Substitutions in a Minibinder Against a MerR Family Regulator

A phenylalanine on one of the target's helices offered a broad aromatic surface, against which two helices of a 74-residue minibinder lay. The target was a MerR family transcriptional regulator from Gammaproteobacteria. Every structure and binding outcome described here was computed, not measured.

Target sequence: MNVSELATELKTTADTVRYYTRLGLLSPNKASNGYRFYTAKQQSRLKFILSARQLGFAVEDITVILQEADDGKTACPAVREIIKQRLAETEKRFQQMLELRDKMQAALAQWEKIEDKSPTPHMVCHLIEQFGMSDNGGTKNEQE

Starting binder: NNLKLKAERKLMKKIMSQLPKFIQLLKMMGADPKTIKELERLMDMVKDYFDDGEADKAFKVAKEMFRIFRELLQ

In silico complex, binder last:
């Protein structure tokens, strides 16, 4: 698989494939005609690299992780902590989105209970503020 | 209702794209193969529930996957 075929297969760019090759994270073979080709193993490495980048791993962290794996080591404590941090951040976003969904559901349920077809509460509150400011009968009494 | 459904689908699509990447990363790090196989099964359940419109069940399974990830990293 050449650079362009690998880039297309993993939905990335040829420049991205070349970048990781220059960094030493990918190691293409050379054909007898001098062209580079990437094995299935290199395709799997690029898939991992792209996935880790999308999870917020820095290239430097990815380099450490791949070196540990190439050396046959189990994850060292530093690599484990990097992954724990990324996982915790992802889980936190997931929980925040669930909370947002719950708030939206509650707002919809309350809206469905209102029979009078009023404007949104923000519009009503804004109008009340404007009228209250114009109805300021005593300046020292900020009754608003 | 369309805004709620759209937000739920967007959240689940993000989770569906990220959870397999964590599984792959843990597999490469030599995590227990039986636990990896269970995580892969749970990922299939998330996809199936989401495709069937059972978002609450899909989210519940996703929460269980996060718990297992945390245990593997202790």
């Amino acid at each position: 698989m050449n650079v362009s075929e690998l880039a297309t297969e993993l939905k990335t760019t040829a420049d991205t494939v070349r970048y990781y090759t220059r960094l030493g994270l990918l190691s293409p073979n050379k054909a007898s005609n001098g062209y580079r080709f990437y094995t299935a193993k290199q395709q799997s490495r690029l898939k991992f690299i792209l996935s880790a980048r999308q999870l917020g791993f820095a290239v430097e962290d990815i380099t450490v992780i791949l070196q540990e794996a190439d050396d046959g080591k189990t994850a060292c404590p530093a690599v484990r902590e990097i992954i724990k941090q990324r996982l915790a951040e992802t889980e936190k976003r997931f929980q925040q989105m669930l909370e947002l969904r719950d708030k939206m559901q509650a707002a919809l349920a309350q809206w469905e209970k209102i029979e009078d077809k009023s404007p949104t509460p923000h519009m009503v509150c804004h109008l009340i503020e404007q009228f209250g400011m114009s109805d300021n009968g005593g300046t020292k009494n900020e009754q608003e | 209702n369309n805004l709620k459904l759209k937000a739920e689908r967007k959240l689940m699509k993000k989770i569906m794209s990220q959870l397999p990447k964590f599984i792959q990363l843990l597999k490469m790090m030599g995590a227990d193969p039986k636990t990896i196989k269970e995580l892969e099964r749970l990922m299939d359940m998330v996809k199936d529930y989401f495709d069937d419109g059972e978002a609450d069940k899909a989210f519940k399974v996703a929460k269980e996957m996060f718990r297992i990830f945390r245990e593997l990293l202790q």

That phenylalanine, target F94, initially touched I15 on binder helix 1 and F59, A62, K63 and F66 on binder helix 3. Farther along helix 1, binder L25 and M28 reached target F48. Each candidate below carried substitutions in the binder and was made from, and compared with, the running best, beginning with the starting design.

Candidate 1. K14->S + F22->G altered helix 1, where K14 sat near the like charge of target R93 and F22 rested against target L55, R86, L87 and T90. The candidate was far inferior by the score and was dropped. No reliable pose emerged. Losing the ring and placing flexible glycine in a helix probably outweighed any relief of repulsion, though the two effects were not separated.

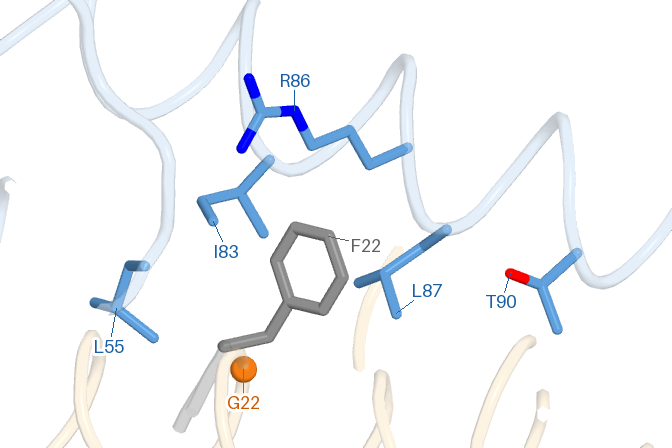
F22->G beside target L55, R86, L87 and T90, with the old side chain gray, the new residue orange and the target's residues blue. These views use one predicted model apiece and draw its polar contacts as dashes; the text counts only contacts that most of the models share.

Candidate 2. F66->Y added a hydroxyl to a helix 3 ring that touched target L87, T90, E91 and F94. Predicted to bind more tightly, this became the running best. Tyrosine kept the same partners while the pose shifted and binder F59 left target F94. These contacts did not explain the gain.

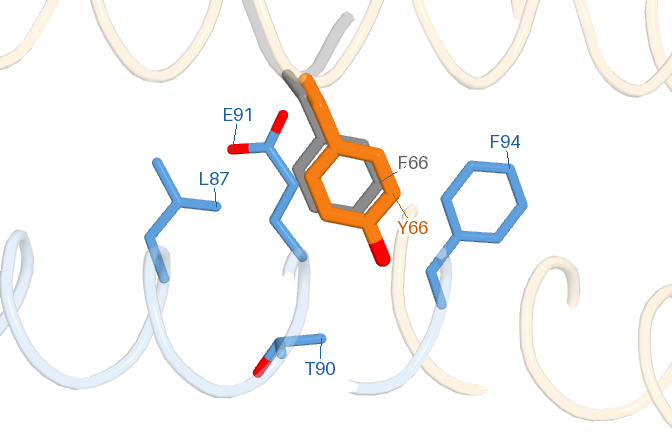
F66->Y among target L87, T90, E91 and F94.

Candidate 3. L11->E replaced a helix 1 leucine lying against target F94, M97 and L98. Predicted binding was far weaker, and leucine stayed. The binder could not be placed with confidence, suggesting that this version of the design accommodated a charge poorly beside that nonpolar patch.

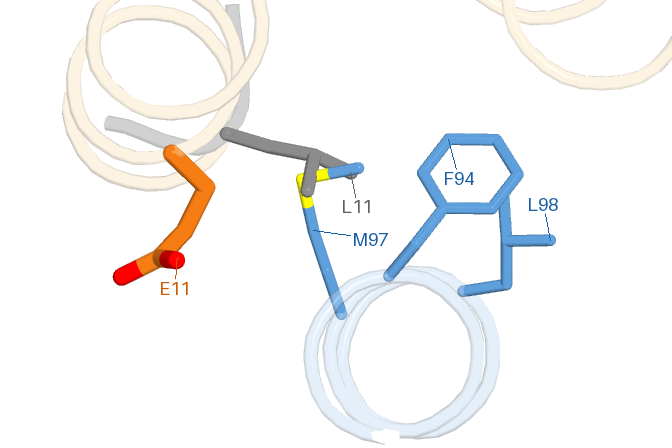
L11->E beside target F94, M97 and L98.

Candidate 4. Y66->S put a small polar residue in place of the ring contacting target L87, T90, E91 and F94. By the score it was far inferior. No dependable complex was modelled, presumably because serine retained a hydroxyl but little of the packing surface.

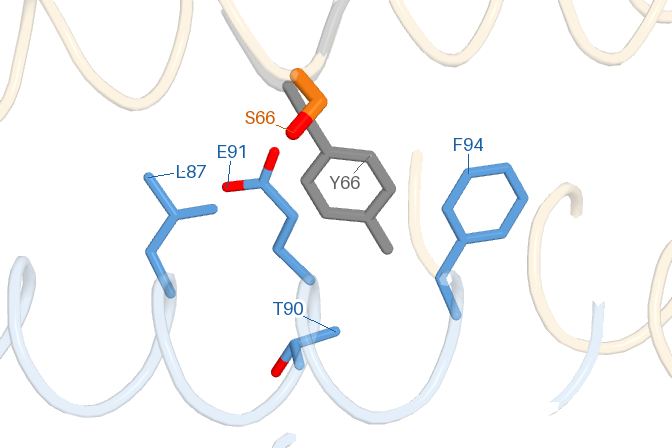
Y66->S laid onto the earlier design's pose, with target L87, T90, E91 and F94.

Candidate 5. Q24->E + L25->I changed neighbours on helix 1: Q24 had no consistent partner, while L25 touched target F48, F57 and I83. The candidate was predicted to bind more tightly, and both substitutions were carried forward. E24 formed a salt bridge with target K47, and I25 added target A52 to the existing contacts. Charge pairing, a closer nonpolar fit or both could have helped.

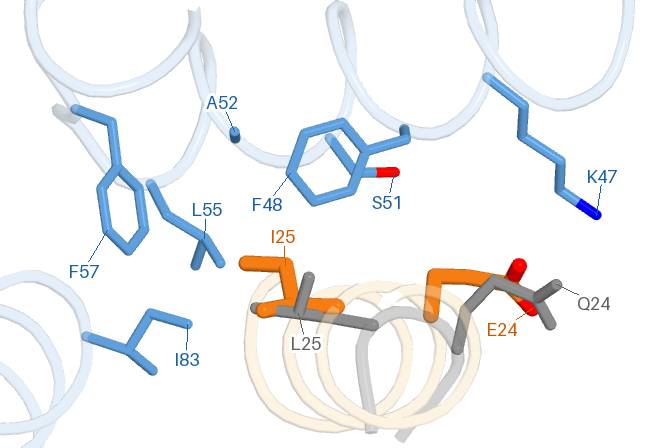
Q24->E + L25->I with target K47, F48, A52, F57 and I83.

Candidate 6. M28->G + A62->E replaced a helix 1 methionine touching target R45 and F48 and a helix 3 alanine touching target F94. The pair proved inferior by the score. G28 only grazed target F48 and A69, while E62 stayed against F94. Lost packing and a carboxylate beside a hydrophobic ring were both plausible costs.

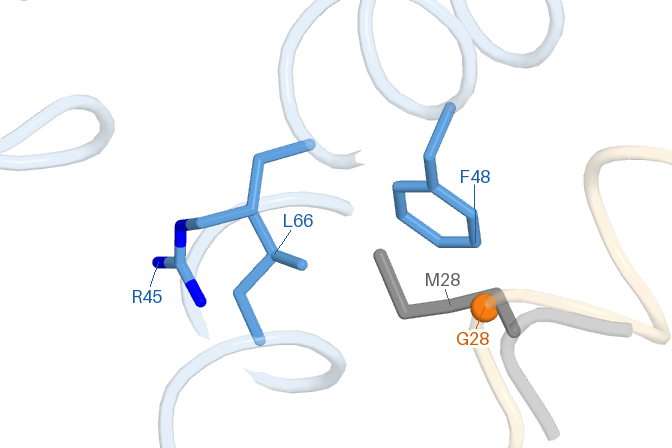
M28->G near target R45, F48 and L66.

Candidate 7. L11->E + Y66->F changed the leucine on target F94, M97 and L98 and the tyrosine on target L87, T90, E91 and F94. Superior by the score, the combination became the running best. F66 kept the ring's partners, E11 touched only target M97, and binder M12 moved against target F94 and M97. Methionine may have covered the patch in leucine's place. The contrast with candidate 3 suggested that glutamate's effect depended on the rest of the binder, which now differed at positions 24, 25 and 66.

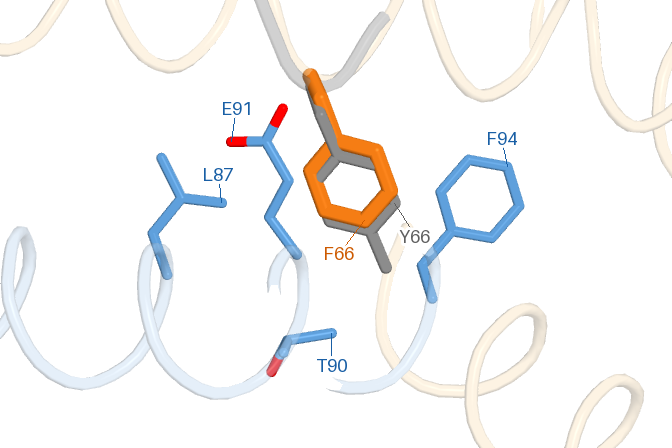
Y66->F among target L87, T90, E91 and F94.

Candidate 8. K4->L + M16->V altered helix 1, where K4 brushed target M104 and M16 touched target F94. Predicted binding was essentially unchanged, so neither was kept. L4 made only glancing contact with target M104 and F131, and V16 had no lasting partner. Either both positions mattered little or their effects cancelled.

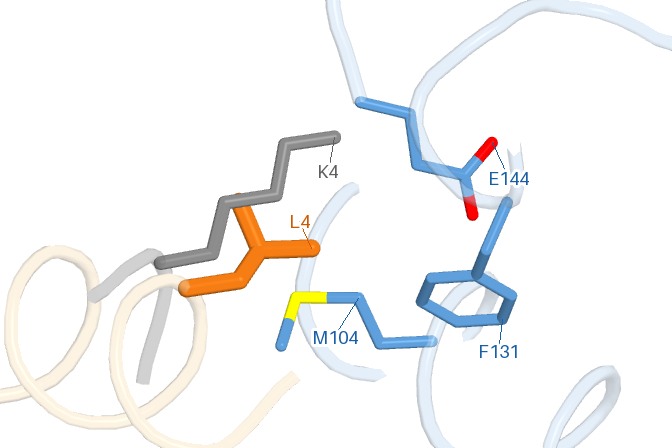
K4->L near target M104, F131 and E144.

Candidate 9. F22->L exchanged the ring lying on target L55, R86, L87 and T90 for a smaller aliphatic group. This candidate was predicted to bind far more weakly. Leucine missed R86, and binder M12 and M16 lost contact with target F94. The ring's size and flat shape probably helped seat the whole helix.

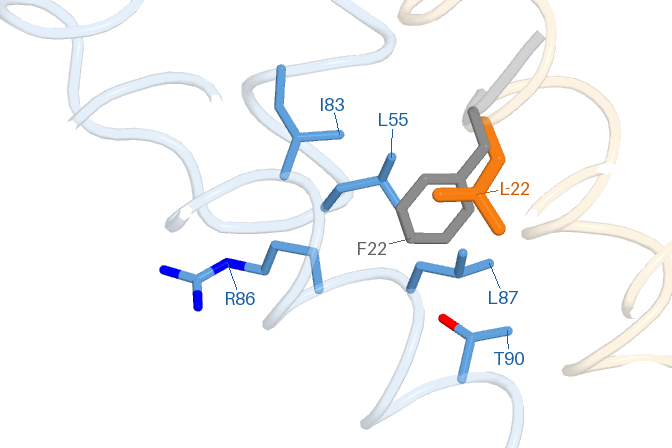
F22->L beside target L55, R86, L87 and T90.

Candidate 10. P20->D + F59->L replaced a helix 1 proline without a regular partner and a helix 3 ring touching target F94, L98 and R101. The result was inferior by the score. D20 likewise found no partner and L59 kept all three, but binder M12 and M16 withdrew from F94. Leucine may have supported this cluster less well, although the proline substitution could also have been responsible.

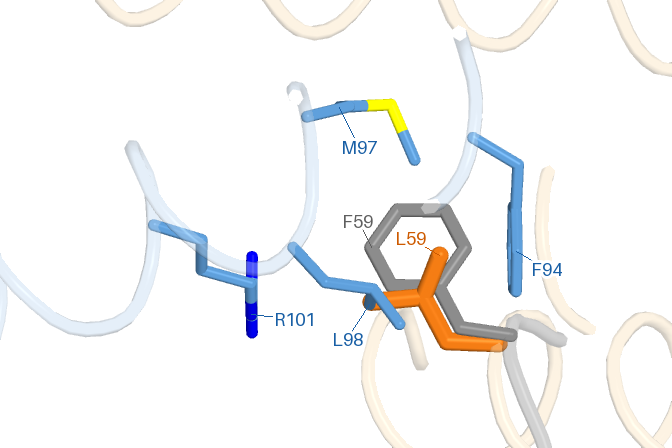
F59->L with target F94, M97, L98 and R101.

Candidate 11. L5->T changed a leucine early in helix 1 that touched target M104. The candidate was about level by the score, and the running best stood. Threonine lost the contact, which suggested that this edge of the interface contributed little.

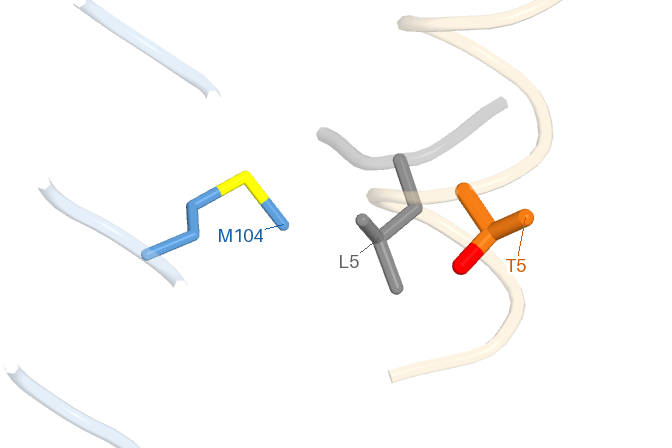
L5->T near target M104.

Candidate 12. F22->V + F59->I replaced two rings, the first on target L55, R86, L87 and T90, the second on target F94, L98 and R101. Far weaker binding was predicted. V22 scarcely reached target L55 and I83, I59 retained only L98, and binder Q18 lost its hold on target L55, T90 and R93. The smaller branched side chains probably left gaps, though their separate shares were unknown.

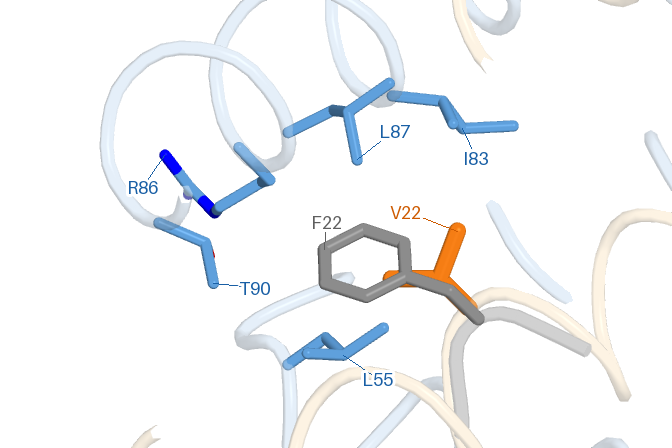
F22->V beside target L55, I83, R86, L87 and T90.

Candidate 13. K21->Q neutralized a helix 1 lysine that lay along target S51, Q54 and L55 and hydrogen-bonded to Q54. It was predicted to bind more weakly. Glutamine preserved all those interactions, while binder E24 slipped from target S51, so the contacts offered little explanation.

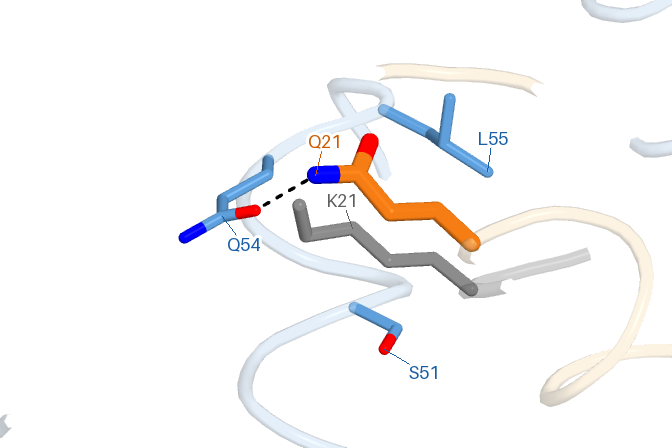
K21->Q with target S51, Q54 and L55.

Candidate 14. F66->D substituted aspartate for the ring against target L87, T90, E91 and F94. The candidate was far inferior by the score and gave no trustworthy pose. A short acid would be expected to lose nonpolar packing and might also repel target E91.

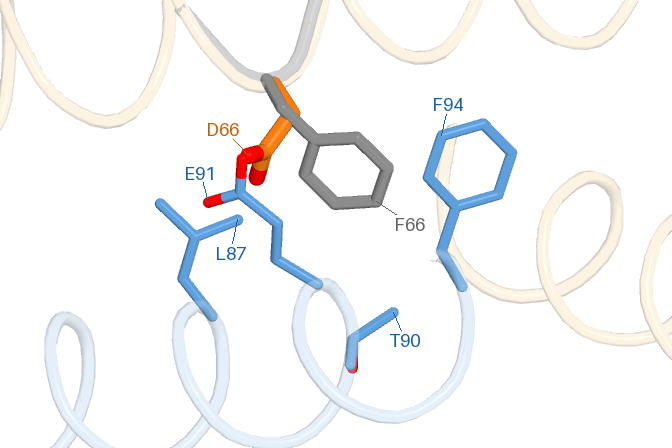
F66->D laid onto the earlier design's pose, with target L87, T90, E91 and F94.

Candidate 15. I15->L + F66->W changed an isoleucine touching target R93 and F94 and the ring on target L87, T90, E91 and F94. Predicted binding weakened. L15 kept its partners, but W66 lost L87, binder A62 left F94, and binder D56 approached the like charge of target D102. Bulky tryptophan may have displaced helix 3, though leucine's part was not isolated.

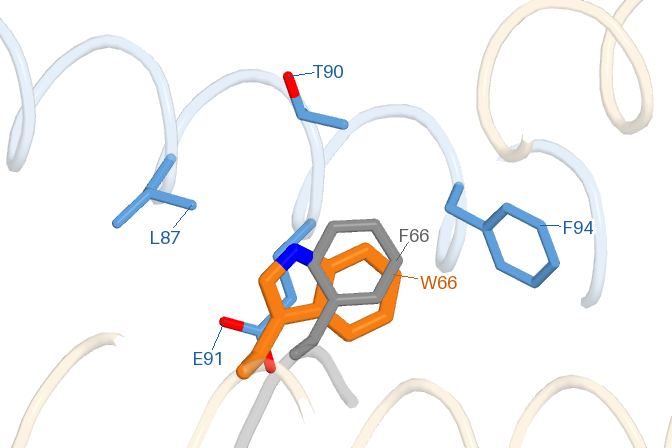
F66->W among target L87, T90, E91 and F94.

Candidate 16. M29->V shortened a residue late in helix 1 that touched target I83. This candidate was superior by the score and became the running best. Valine met A75 in a target loop instead, and binder M28 gained target A69. The compact side chain perhaps let this end of the helix settle closer.

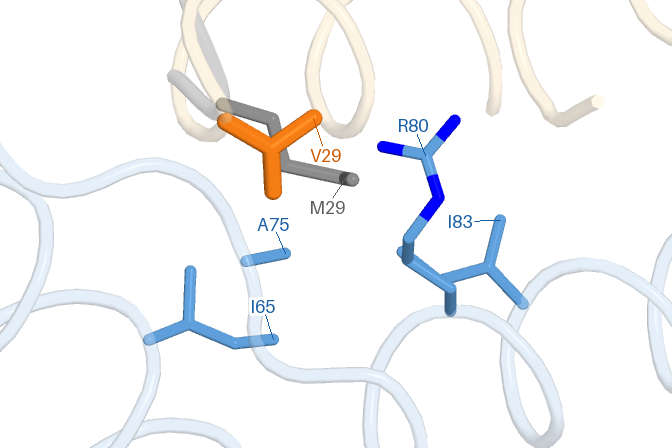
M29->V near target I65, A75, R80 and I83.

Candidate 17. I15->R placed arginine where isoleucine now contacted target R93, F94 and M97. It was predicted to bind far more weakly. Arginine touched target T90, R93 and F94 but lost M97, and its charge lay close to that of R93. Repulsion and poorer hydrophobic packing were the likely causes.

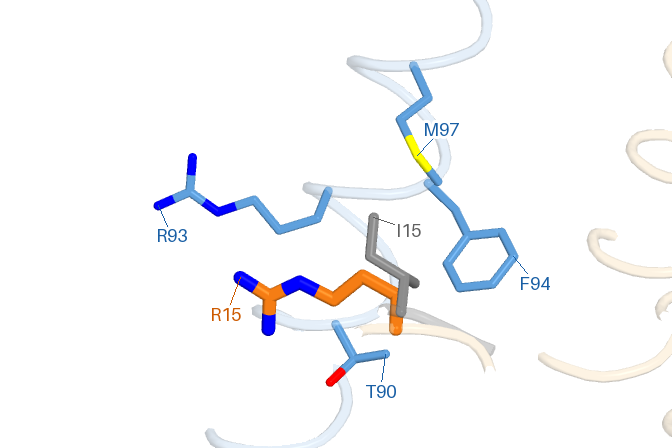
I15->R with target T90, R93, F94 and M97.

Candidate 18. F22->I put a branched aliphatic residue in place of the ring on target L55, R86, L87 and T90. By the score, the result was far inferior. Isoleucine held only L87, again suggesting that hydrophobicity could not replace the ring's reach and shape.

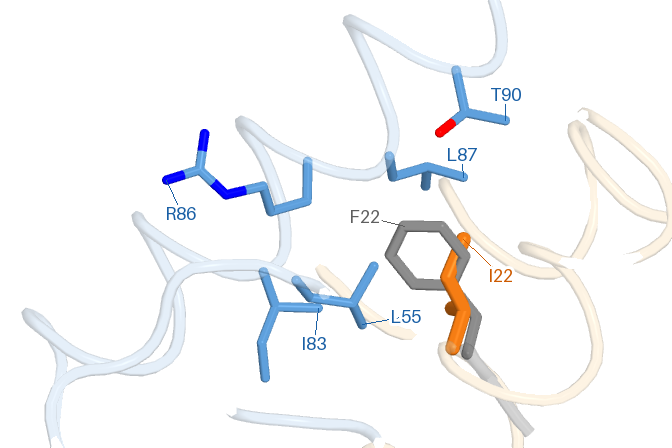
F22->I beside target L55, R86, L87 and T90.

The best design overall was candidate 16, which differed from the start by L11->E + Q24->E + L25->I + M29->V. Its interface was modelled with confidence, and it was predicted to bind far more tightly than the starting binder.

Final binder: NNLKLKAERKEMKKIMSQLPKFIEILKMVGADPKTIKELERLMDMVKDYFDDGEADKAFKVAKEMFRIFRELLQ

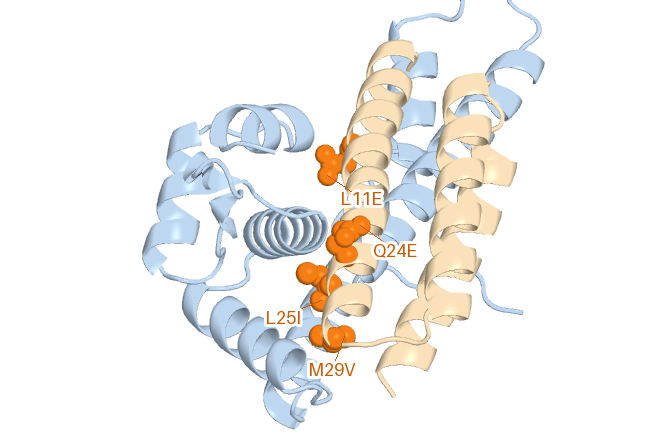
The final complex, with the target pale blue, the binder pale orange and side chains that differ from the start as orange spheres.

The predictions favored a binder with two aromatic anchors: phenylalanine at position 22, against target L55, R86, L87 and T90, and phenylalanine or tyrosine at 66, spanning target L87 to F94. Nonpolar binder residues M12, I15, F59 and A62 surrounded target F94, while I25 and M28 covered target F48 and a compact V29 met target A75. Lysine was preferred to glutamine at binder position 21, and binder E24, D56 and R70 paired with the opposite charges of target K47, R101 and E91.

Binder positions 4, 5 and 16 appeared tolerant, whereas glutamate at 11 depended on its setting. The predictions argued against smaller, nonaromatic residues at either anchor and against a positive charge at 15, beside target R93. Less certainly, because they were tested only in pairs, they also disfavored glycine at 28, aliphatic residues at 59, an acid at 62 and tryptophan at 66.